The target is a bacterial DUF6036 domain-containing protein.

Target sequence: MNRDFSELLRAFNDHKVDYLVVGAHALAAHGHVRATKDLDVWIRPEIENARRTLQALESYGAPLHDLTEKDLAVPGTVFQIGIPPLRIVILTRIDGVEFAVAWQDRLHTNFGNESAWVISLKHLIANKKASGRPQDLVDVQTIEDGLS

Starting binder sequence: MKVIKLIDIEFSNDDYEEIIEKIEKEVKEEYLKEFGVTLEEFKEWIKEFLGNFIFEEDDTFTLTVYLFENKDGKPMFLAIFKADEKGKWKYNLD

A model of the two together, with the target as the first chain:
Amino acid sequence: MNRDFSELLRAFNDHKVDYLVVGAHALAAHGHVRATKDLDVWIRPEIENARRTLQALESYGAPLHDLTEKDLAVPGTVFQIGIPPLRIVILTRIDGVEFAVAWQDRLHTNFGNESAWVISLKHLIANKKASGRPQDLVDVQTIEDGLS
Amino acid sequence: MKVIKLIDIEFSNDDYEEIIEKIEKEVKEEYLKEFGVTLEEFKEWIKEFLGNFIFEEDDTFTLTVYLFENKDGKPMFLAIFKADEKGKWKYNLD
Repeated sequence: MNRDFSELLRAFNDHKVDYLVVGAHALAAHGHVRATKDLDVWIRPEIENARRTLQALESYGAPLHDLTEKDLAVPGTVFQIGIPPLRIVILTRIDGVEFAVAWQDRLHTNFGNESAWVISLKHLIANKKASGRPQDLVDVQTIEDGLS
Repeated sequence: MKVIKLIDIEFSNDDYEEIIEKIEKEVKEEYLKEFGVTLEEFKEWIKEFLGNFIFEEDDTFTLTVYLFENKDGKPMFLAIFKADEKGKWKYNLD
């Protein structure tokens, strides 16, 4: 895992941010690796978690002038941090599943020397089916083939 | 600690061609080169971000982009997308 990714996850862990790794890194954590330049992180859209997220981002060094507690407490904000071509994408909503529901089934895993919370396989499948792009459906098929 | 706001745009509908044109007009390539990034790399980074959004209805949204140095002095970019709370949009994950 890229150092910038692991440092962001460390900042979130140190500040007790409620988050789930989603997207291609979550797929990889479930044994289905494909190339990606992104780390996708879904945070709980709730005011106390928003405060902890901003504290974590401040410790990471990110400017917070246009990123408020309200922005992170509701669905409607997506932001990315990085140096091209790599990016960390942080979201308050994904398709097909609610944060509180996905949180109950979260998995704890390691990405190199850093631990992280990861979306469950069933909710990753639900997200991909709700998104429904050709690549998402390929990812679902790959997962289902591995289960056979 | 240097923080520079490179882009601050409010727009309706997902016409990222207008955003890319604004980047070409307003972002000095010399700034990016000091941080090891070409204008084309930066434009692609923004295009890939915006290209993951699917908009189903007219809405007002903003894109704000910063250049900053992280706590270790490493230059980084922050791009913030915001929509109305009632926004009719999706974000497609990698």

All structures and binding outcomes described here are computed predictions, not measurements.

## Design 1

What do the binder replacements W45S, L78N and W89E do? Helix residue Trp45 lies against the target's Gln80, Gly82, Pro84 and Arg87. On the binder's strands, Leu78 touches target Pro63, Phe79 and Ile81, and Trp89 touches Gly76, Val78 and Arg93.

Result: They are predicted to impair binding, so the starting design stays. Ser45 and Glu89 make no lasting contact, while Asn78 hydrogen bonds to target His65 and Gly82. Losing three hydrophobic side chains probably outweighs those bonds.

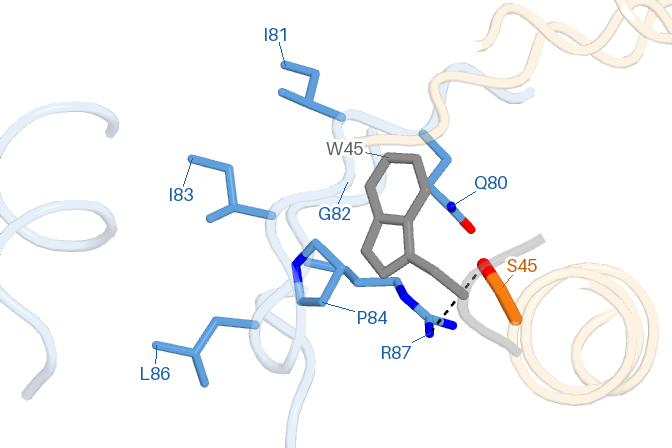
W45S near target Gln80, Pro84 and Arg87, with the old side chain gray, the new one orange and target residues blue. In every panel, a dashed line is a polar contact in that particular model; the text goes by what most predictions agree on, which may be fewer bonds.

## Design 2

What about Y66R with D94E? The binder's strand residue Tyr66 touches target Pro63 and hydrogen bonds to Asp66. Its terminal Asp94 bonds to target Ala24, Arg34 and Thr36, close to the like-charged Asp38.

Result: Predicted binding is about the same, and neither replacement is kept. Arg66 forms a salt bridge with target Asp66 while binder Lys5 loses its own, perhaps an even trade. Glu94 still sits near target Asp38.

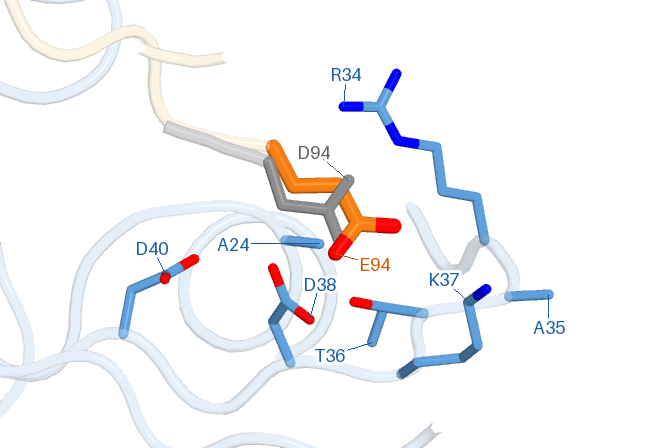
D94E near target Arg34, Thr36 and Asp38.

## Design 3

How do E41A, F49L and F77Y fare? In the binder's helix, Glu41 grazes target Pro84 and Phe49 covers Val78, Phe79 and Gln80. Strand residue Phe77 pairs backbones with target Gly82 and touches Pro84.

Result: The set is predicted to destabilize the complex and is dropped. Tyr77 adds contacts, but Ala41 has none and Leu49 reaches only target Gln80. Binder Trp45 also loses hydrogen bonds, so looser helix packing may be responsible.

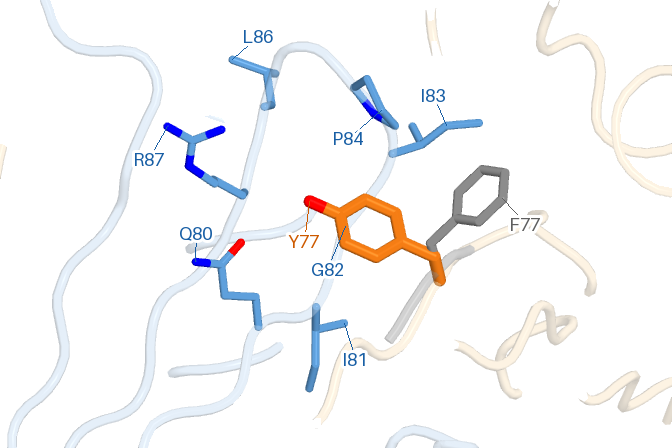
F77Y beside target Gln80, Gly82, Ile83 and Pro84.

## Design 4

What follows from M1V, F81Y and N92R? The binder's Met1 has no lasting target contact, strand residue Phe81 pairs backbones with target Val78, and tail residue Asn92 rests on target Arg133.

Result: Little change in binding is predicted, and the starting design stays. Val1 remains free, and Tyr81 keeps the backbone pairing. Arg92 still touches target Arg133, where packing may offset repulsion between the positive charges.

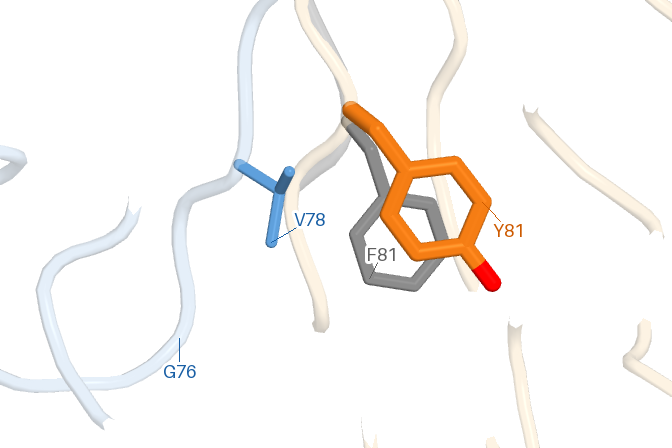
F81Y near target Gly76 and Val78.

## Design 5

What happens when the binder's tail takes N92L, L93F and D94Q? Asn92 touches target Arg133, Leu93 sits among Val22, Asp40, Leu91 and Ile94, and Asp94 bonds to Ala24, Arg34 and Thr36 near Asp38.

Result: This tail is predicted to improve binding, giving a new best design so far. Leu92 adds target Ser131, and Phe93 adds Gly23 and Asn127. Gln94 keeps only the bond to Arg34 but removes a negative charge near Asp38. Fuller packing and less repulsion may both contribute.

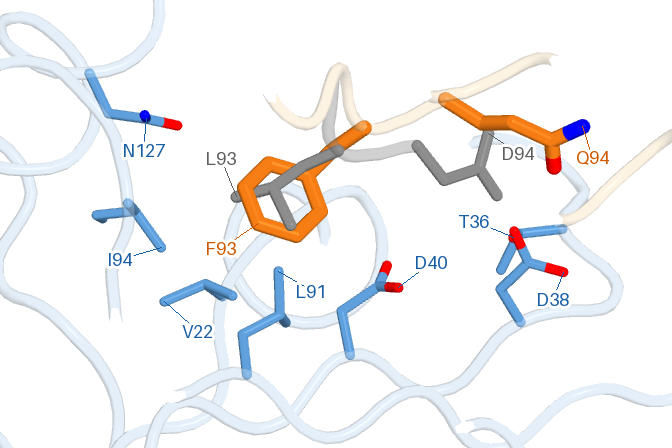
L93F and D94Q among target Val22, Asp38, Leu91, Ile94 and Asn127.

## Design 6

How do E48R and D72N affect the new best design so far? Binder helix residue Glu48 forms a salt bridge with target Arg87. Loop residue Asp72 forms one with target Arg3 but also lies near Glu7.

Result: The complex is predicted to be about as stable, and the pair is not kept. Arg48 bridges to target Asp38 while facing the like-charged Arg87, and Asn72 trades its salt bridge for a hydrogen bond to Glu7. Gains and losses plausibly cancel.

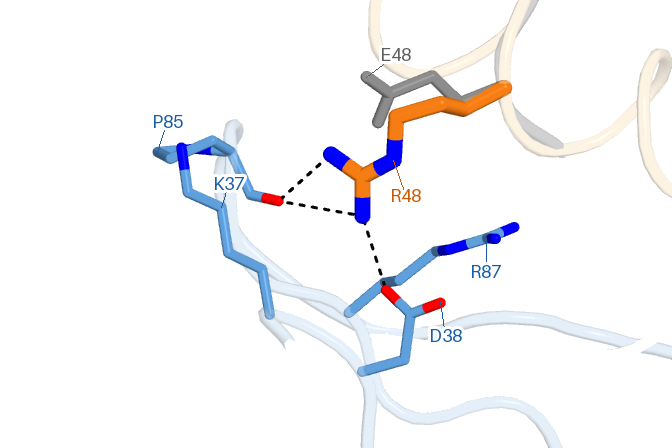
E48R near target Asp38, Pro85 and Arg87.

## Design 7

What do the binder strand replacements F68Y and F81L bring? Phe68 touches target Gly61, Ala62, Pro63 and Ile81, while Phe81 lies against target Val78 and pairs backbones with it.

Result: The pair is predicted to stabilize the complex and is carried forward in the best design so far. Tyr68 touches only target Ala62 and Pro63, and Leu81 keeps just the backbone pairing, so their own contacts do not explain the gain. A shift in the binder's helix may help: Glu41 and Glu44 now meet target Pro84, and Trp45 meets Ile83.

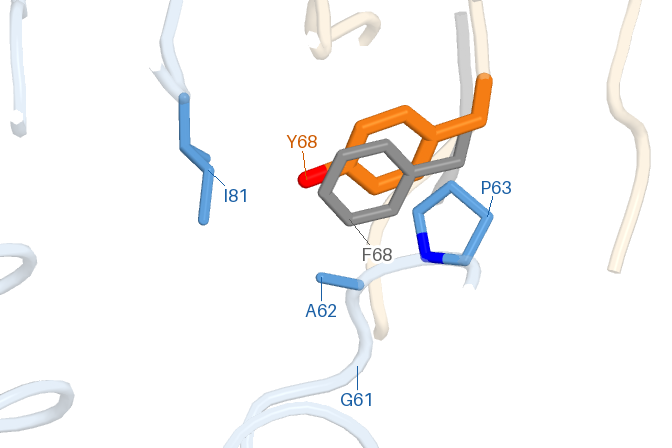
F68Y beside target Gly61, Ala62, Pro63 and Ile81.

## Design 8

What about V3M, T64D and W89A, all on binder strands? Val3 touches target Pro63 and His65, Thr64 grazes Asp66, and Trp89 covers Gly76, Val78 and Arg93.

Result: These are predicted to impair binding severely and are dropped. Met3 keeps the same partners, Asp64 puts a negative charge beside target Asp66, and Ala89 retains only a backbone bond to Arg93. Both repulsion and the missing ring are plausible causes.

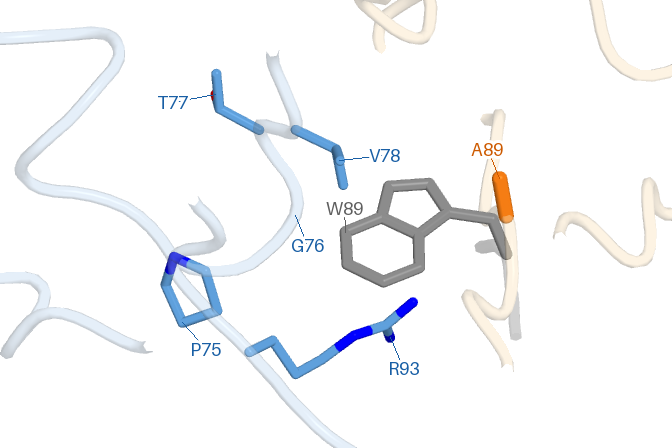
W89A near target Gly76, Val78 and Arg93.

## Design 9

How does the binder respond to A79M and L92T? Strand residue Ala79 pairs backbones with target Gln80, and tail residue Leu92 rests on target Ser131 and Arg133.

Result: Strong destabilization of the complex is predicted, and the pair is discarded. Met79 keeps the pairing, while Thr92 hydrogen bonds to target Arg133 but loses Ser131. The binder's helix also loses contact with target Pro84, possibly because the bulkier methionine crowds it.

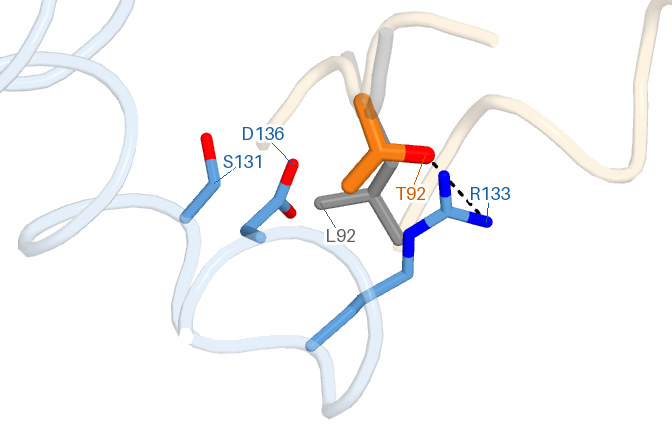
L92T near target Ser131 and Arg133.

## Design 10

What comes of W45Y, G87S and Q94E? Binder helix residue Trp45 spans target Gln80 through Pro84. Loop residue Gly87 and terminal Gln94 make backbone hydrogen bonds to target Arg93 and Arg34, respectively.

Result: Binding is predicted to stay about level, and the set is not kept. Tyr45 still covers target Gln80, Gly82 and Pro84, suggesting that another aromatic ring can serve. Ser87 keeps its bond. Glu94 loses its bond and sits near target Asp38, with no evident net cost.

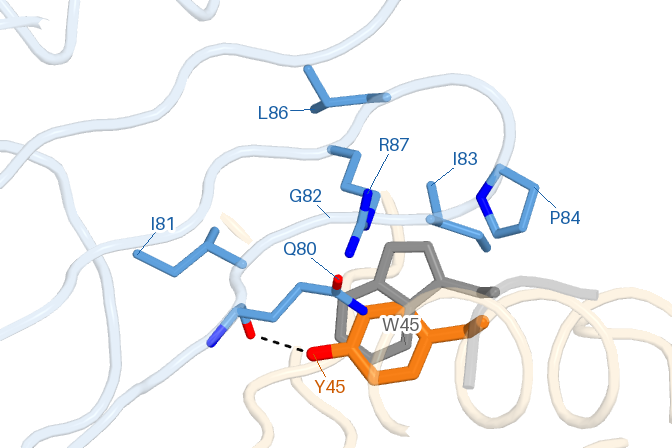
W45Y against target Gln80, Gly82 and Pro84.

## Design 11

What do A83L and W89A do together on the binder's strands? Ala83 pairs backbones with target Gly76, and Trp89 hydrogen bonds to that glycine while covering Val78 and Arg93.

Result: The pair is predicted to destabilize the complex greatly and is dropped. Leu83 touches target Gly76 without the pairing, and Ala89 keeps only its backbone bond to Arg93. A second large loss involving W89A suggests the ring matters, though that replacement is never made alone.

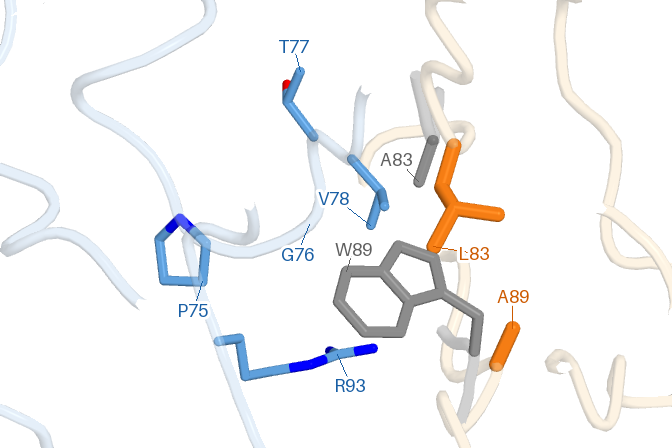
W89A and A83L near target Gly76, Val78 and Arg93.

## Design 12

What is the effect of E48D with G87A? Binder helix residue Glu48 touches and hydrogen bonds to target Arg87, and loop residue Gly87 bonds to target Arg93.

Result: Predicted binding hardly moves, so the best design so far stands. Asp48 preserves both interactions with target Arg87. Ala87 only brushes Arg93, which suggests the lost bond contributes little.

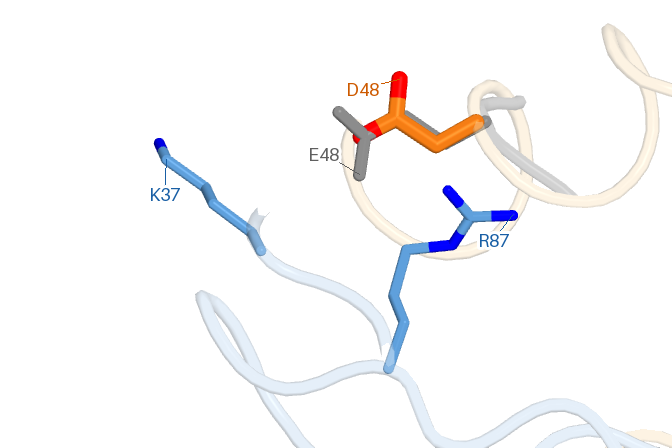
E48D near target Lys37 and Arg87.

## Design 13

How do E41Q and I80L compare? Binder helix residue Glu41 touches target Pro84, and strand residue Ile80 lies against target Asp66 and Leu67.

Result: No clear change in binding is predicted, and neither is kept. Gln41 and Leu80 retain the same partners, probably because each resembles the residue it replaces in size.

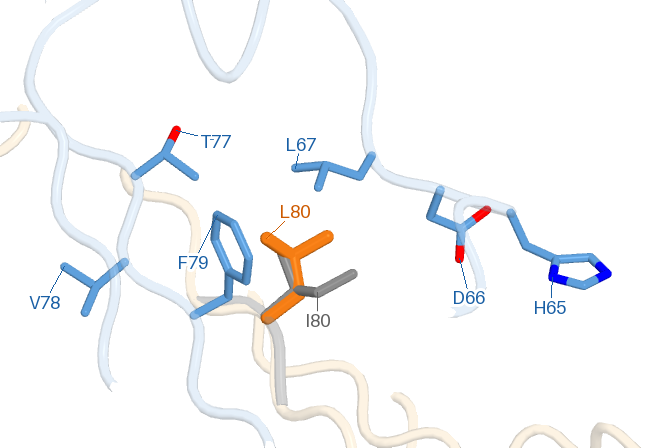
I80L beside target Asp66 and Leu67.

## Design 14

What happens with V37D and L81R? Binder loop residue Val37 touches target Ile83, and strand residue Leu81 pairs backbones with target Val78.

Result: The pair is predicted to impair binding sharply and is discarded. Arg81 keeps the pairing, but Asp37 only skims target Ile83, which also loses binder Trp45 and Pro75. Charges probably suit these hydrophobic surroundings poorly.

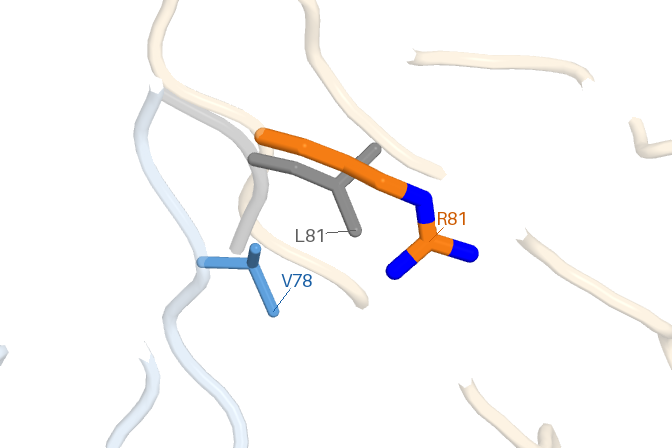
L81R next to target Val78.

## Design 15

What about M1W and F77Q? The binder's first residue, Met1, now touches target Ala62 and Pro63. Strand residue Phe77 pairs backbones with target Gly82 and rests on Ile83.

Result: A less stable complex is predicted, and both are dropped. Trp1 just reaches target Gly61, while Gln77 keeps the pairing but loses Ile83. Reduced hydrophobic contact at either site could account for the decline.

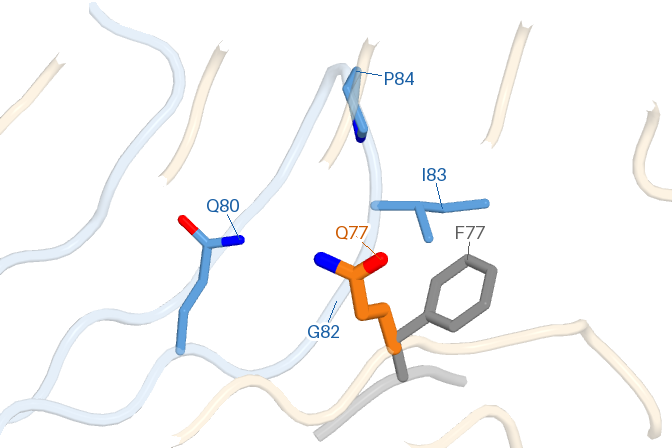
F77Q near target Gly82, Ile83 and Pro84.

## Design 16

How do E48L and F53W fare? Binder helix residue Glu48 touches and hydrogen bonds to target Arg87, while strand residue Phe53 lies against target Val78.

Result: They are predicted to destabilize the complex markedly and are not kept. Leu48 still touches target Arg87, but its hydrogen bond disappears, as does that of binder Tyr91. Trp53 stays on Val78. The lost bonds or crowding by the larger ring may be responsible.

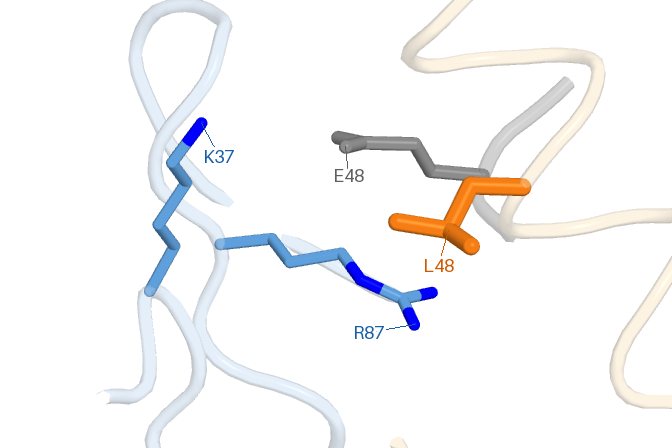
E48L near target Lys37 and Arg87.

## Design 17

What if K5P joins E48D and G87A? Binder strand residue Lys5 forms a salt bridge with target Asp66, while Glu48 and Gly87 bond to target Arg87 and Arg93, respectively.

Result: Binding is predicted to be essentially unchanged, and the set is not kept. Asp48 holds on to target Arg87, while Pro5 and Ala87 make no lasting contact. Since Design 12 fares similarly without K5P, the salt bridge appears dispensable.

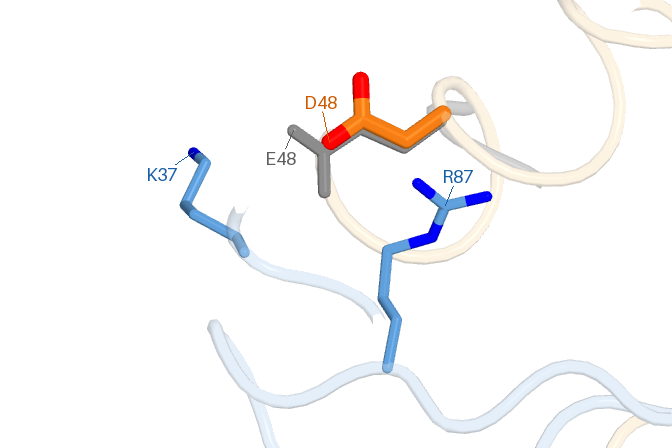
E48D beside target Lys37 and Arg87.

## Design 18

What does moving a hydroxyl, through Y66F and F93Y, do? Binder strand residue Tyr66 touches target His65 and hydrogen bonds to Asp66. Tail residue Phe93 sits in a pocket that includes target Val22, Leu91, Ile94 and Asn127.

Result: The exchange is predicted to impair binding and is dropped. Phe66 loses the hydrogen bond, while Tyr93 gains one to target Asn127 but loses Leu91 and Ile94. The new bond apparently fails to repay these losses.

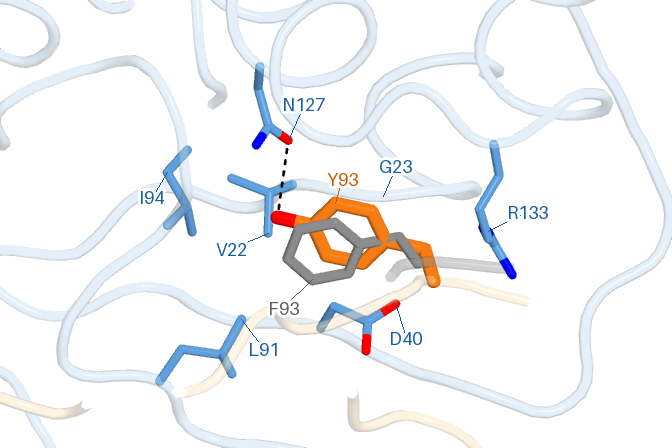
F93Y among target Val22, Leu91, Ile94 and Asn127.

## What the predictions favor

The best design overall is Design 7, carrying F68Y, F81L, N92L, L93F and D94Q. It is predicted to bind better than the starting design.

Final binder sequence: MKVIKLIDIEFSNDDYEEIIEKIEKEVKEEYLKEFGVTLEEFKEWIKEFLGNFIFEEDDTFTLTVYLYENKDGKPMFLAILKADEKGKWKYLFQ

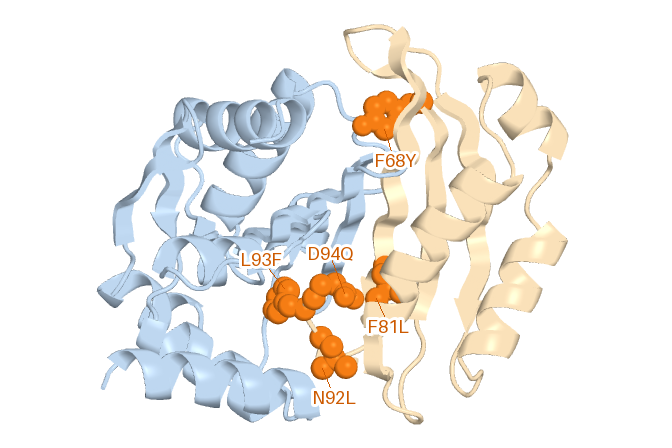
The whole final complex, with the target pale blue, the binder pale orange and the side chains that differ from the start as orange spheres.

The predictions favor a binder strand whose residues 77, 79, 81 and 83 pair backbones with target Gly82, Gln80, Val78 and Gly76. Around it, they favor aromatic side chains at binder positions 45, 49, 77 and 89, small ones at 79 and 83, leucine at 81 and valine at 37. Binder positions 66 and 68 suit tyrosine, facing target Asp66 and Pro63. In the tail, Leu92, Phe93 and Gln94 are favored together, with the phenylalanine reaching target Val22, Leu91 and Ile94.

Binder position 48 tolerates either charge, and the Lys5 salt bridge seems optional. The predictions argue against removing the rings at binder positions 45 and 89, placing charges at 37 and 81, adding an acid near target Asp66, enlarging residues 53, 79 or 83, or putting leucine at 48 or tyrosine at 93. Because these replacements come in groups, each one's share of the outcome remains an inference.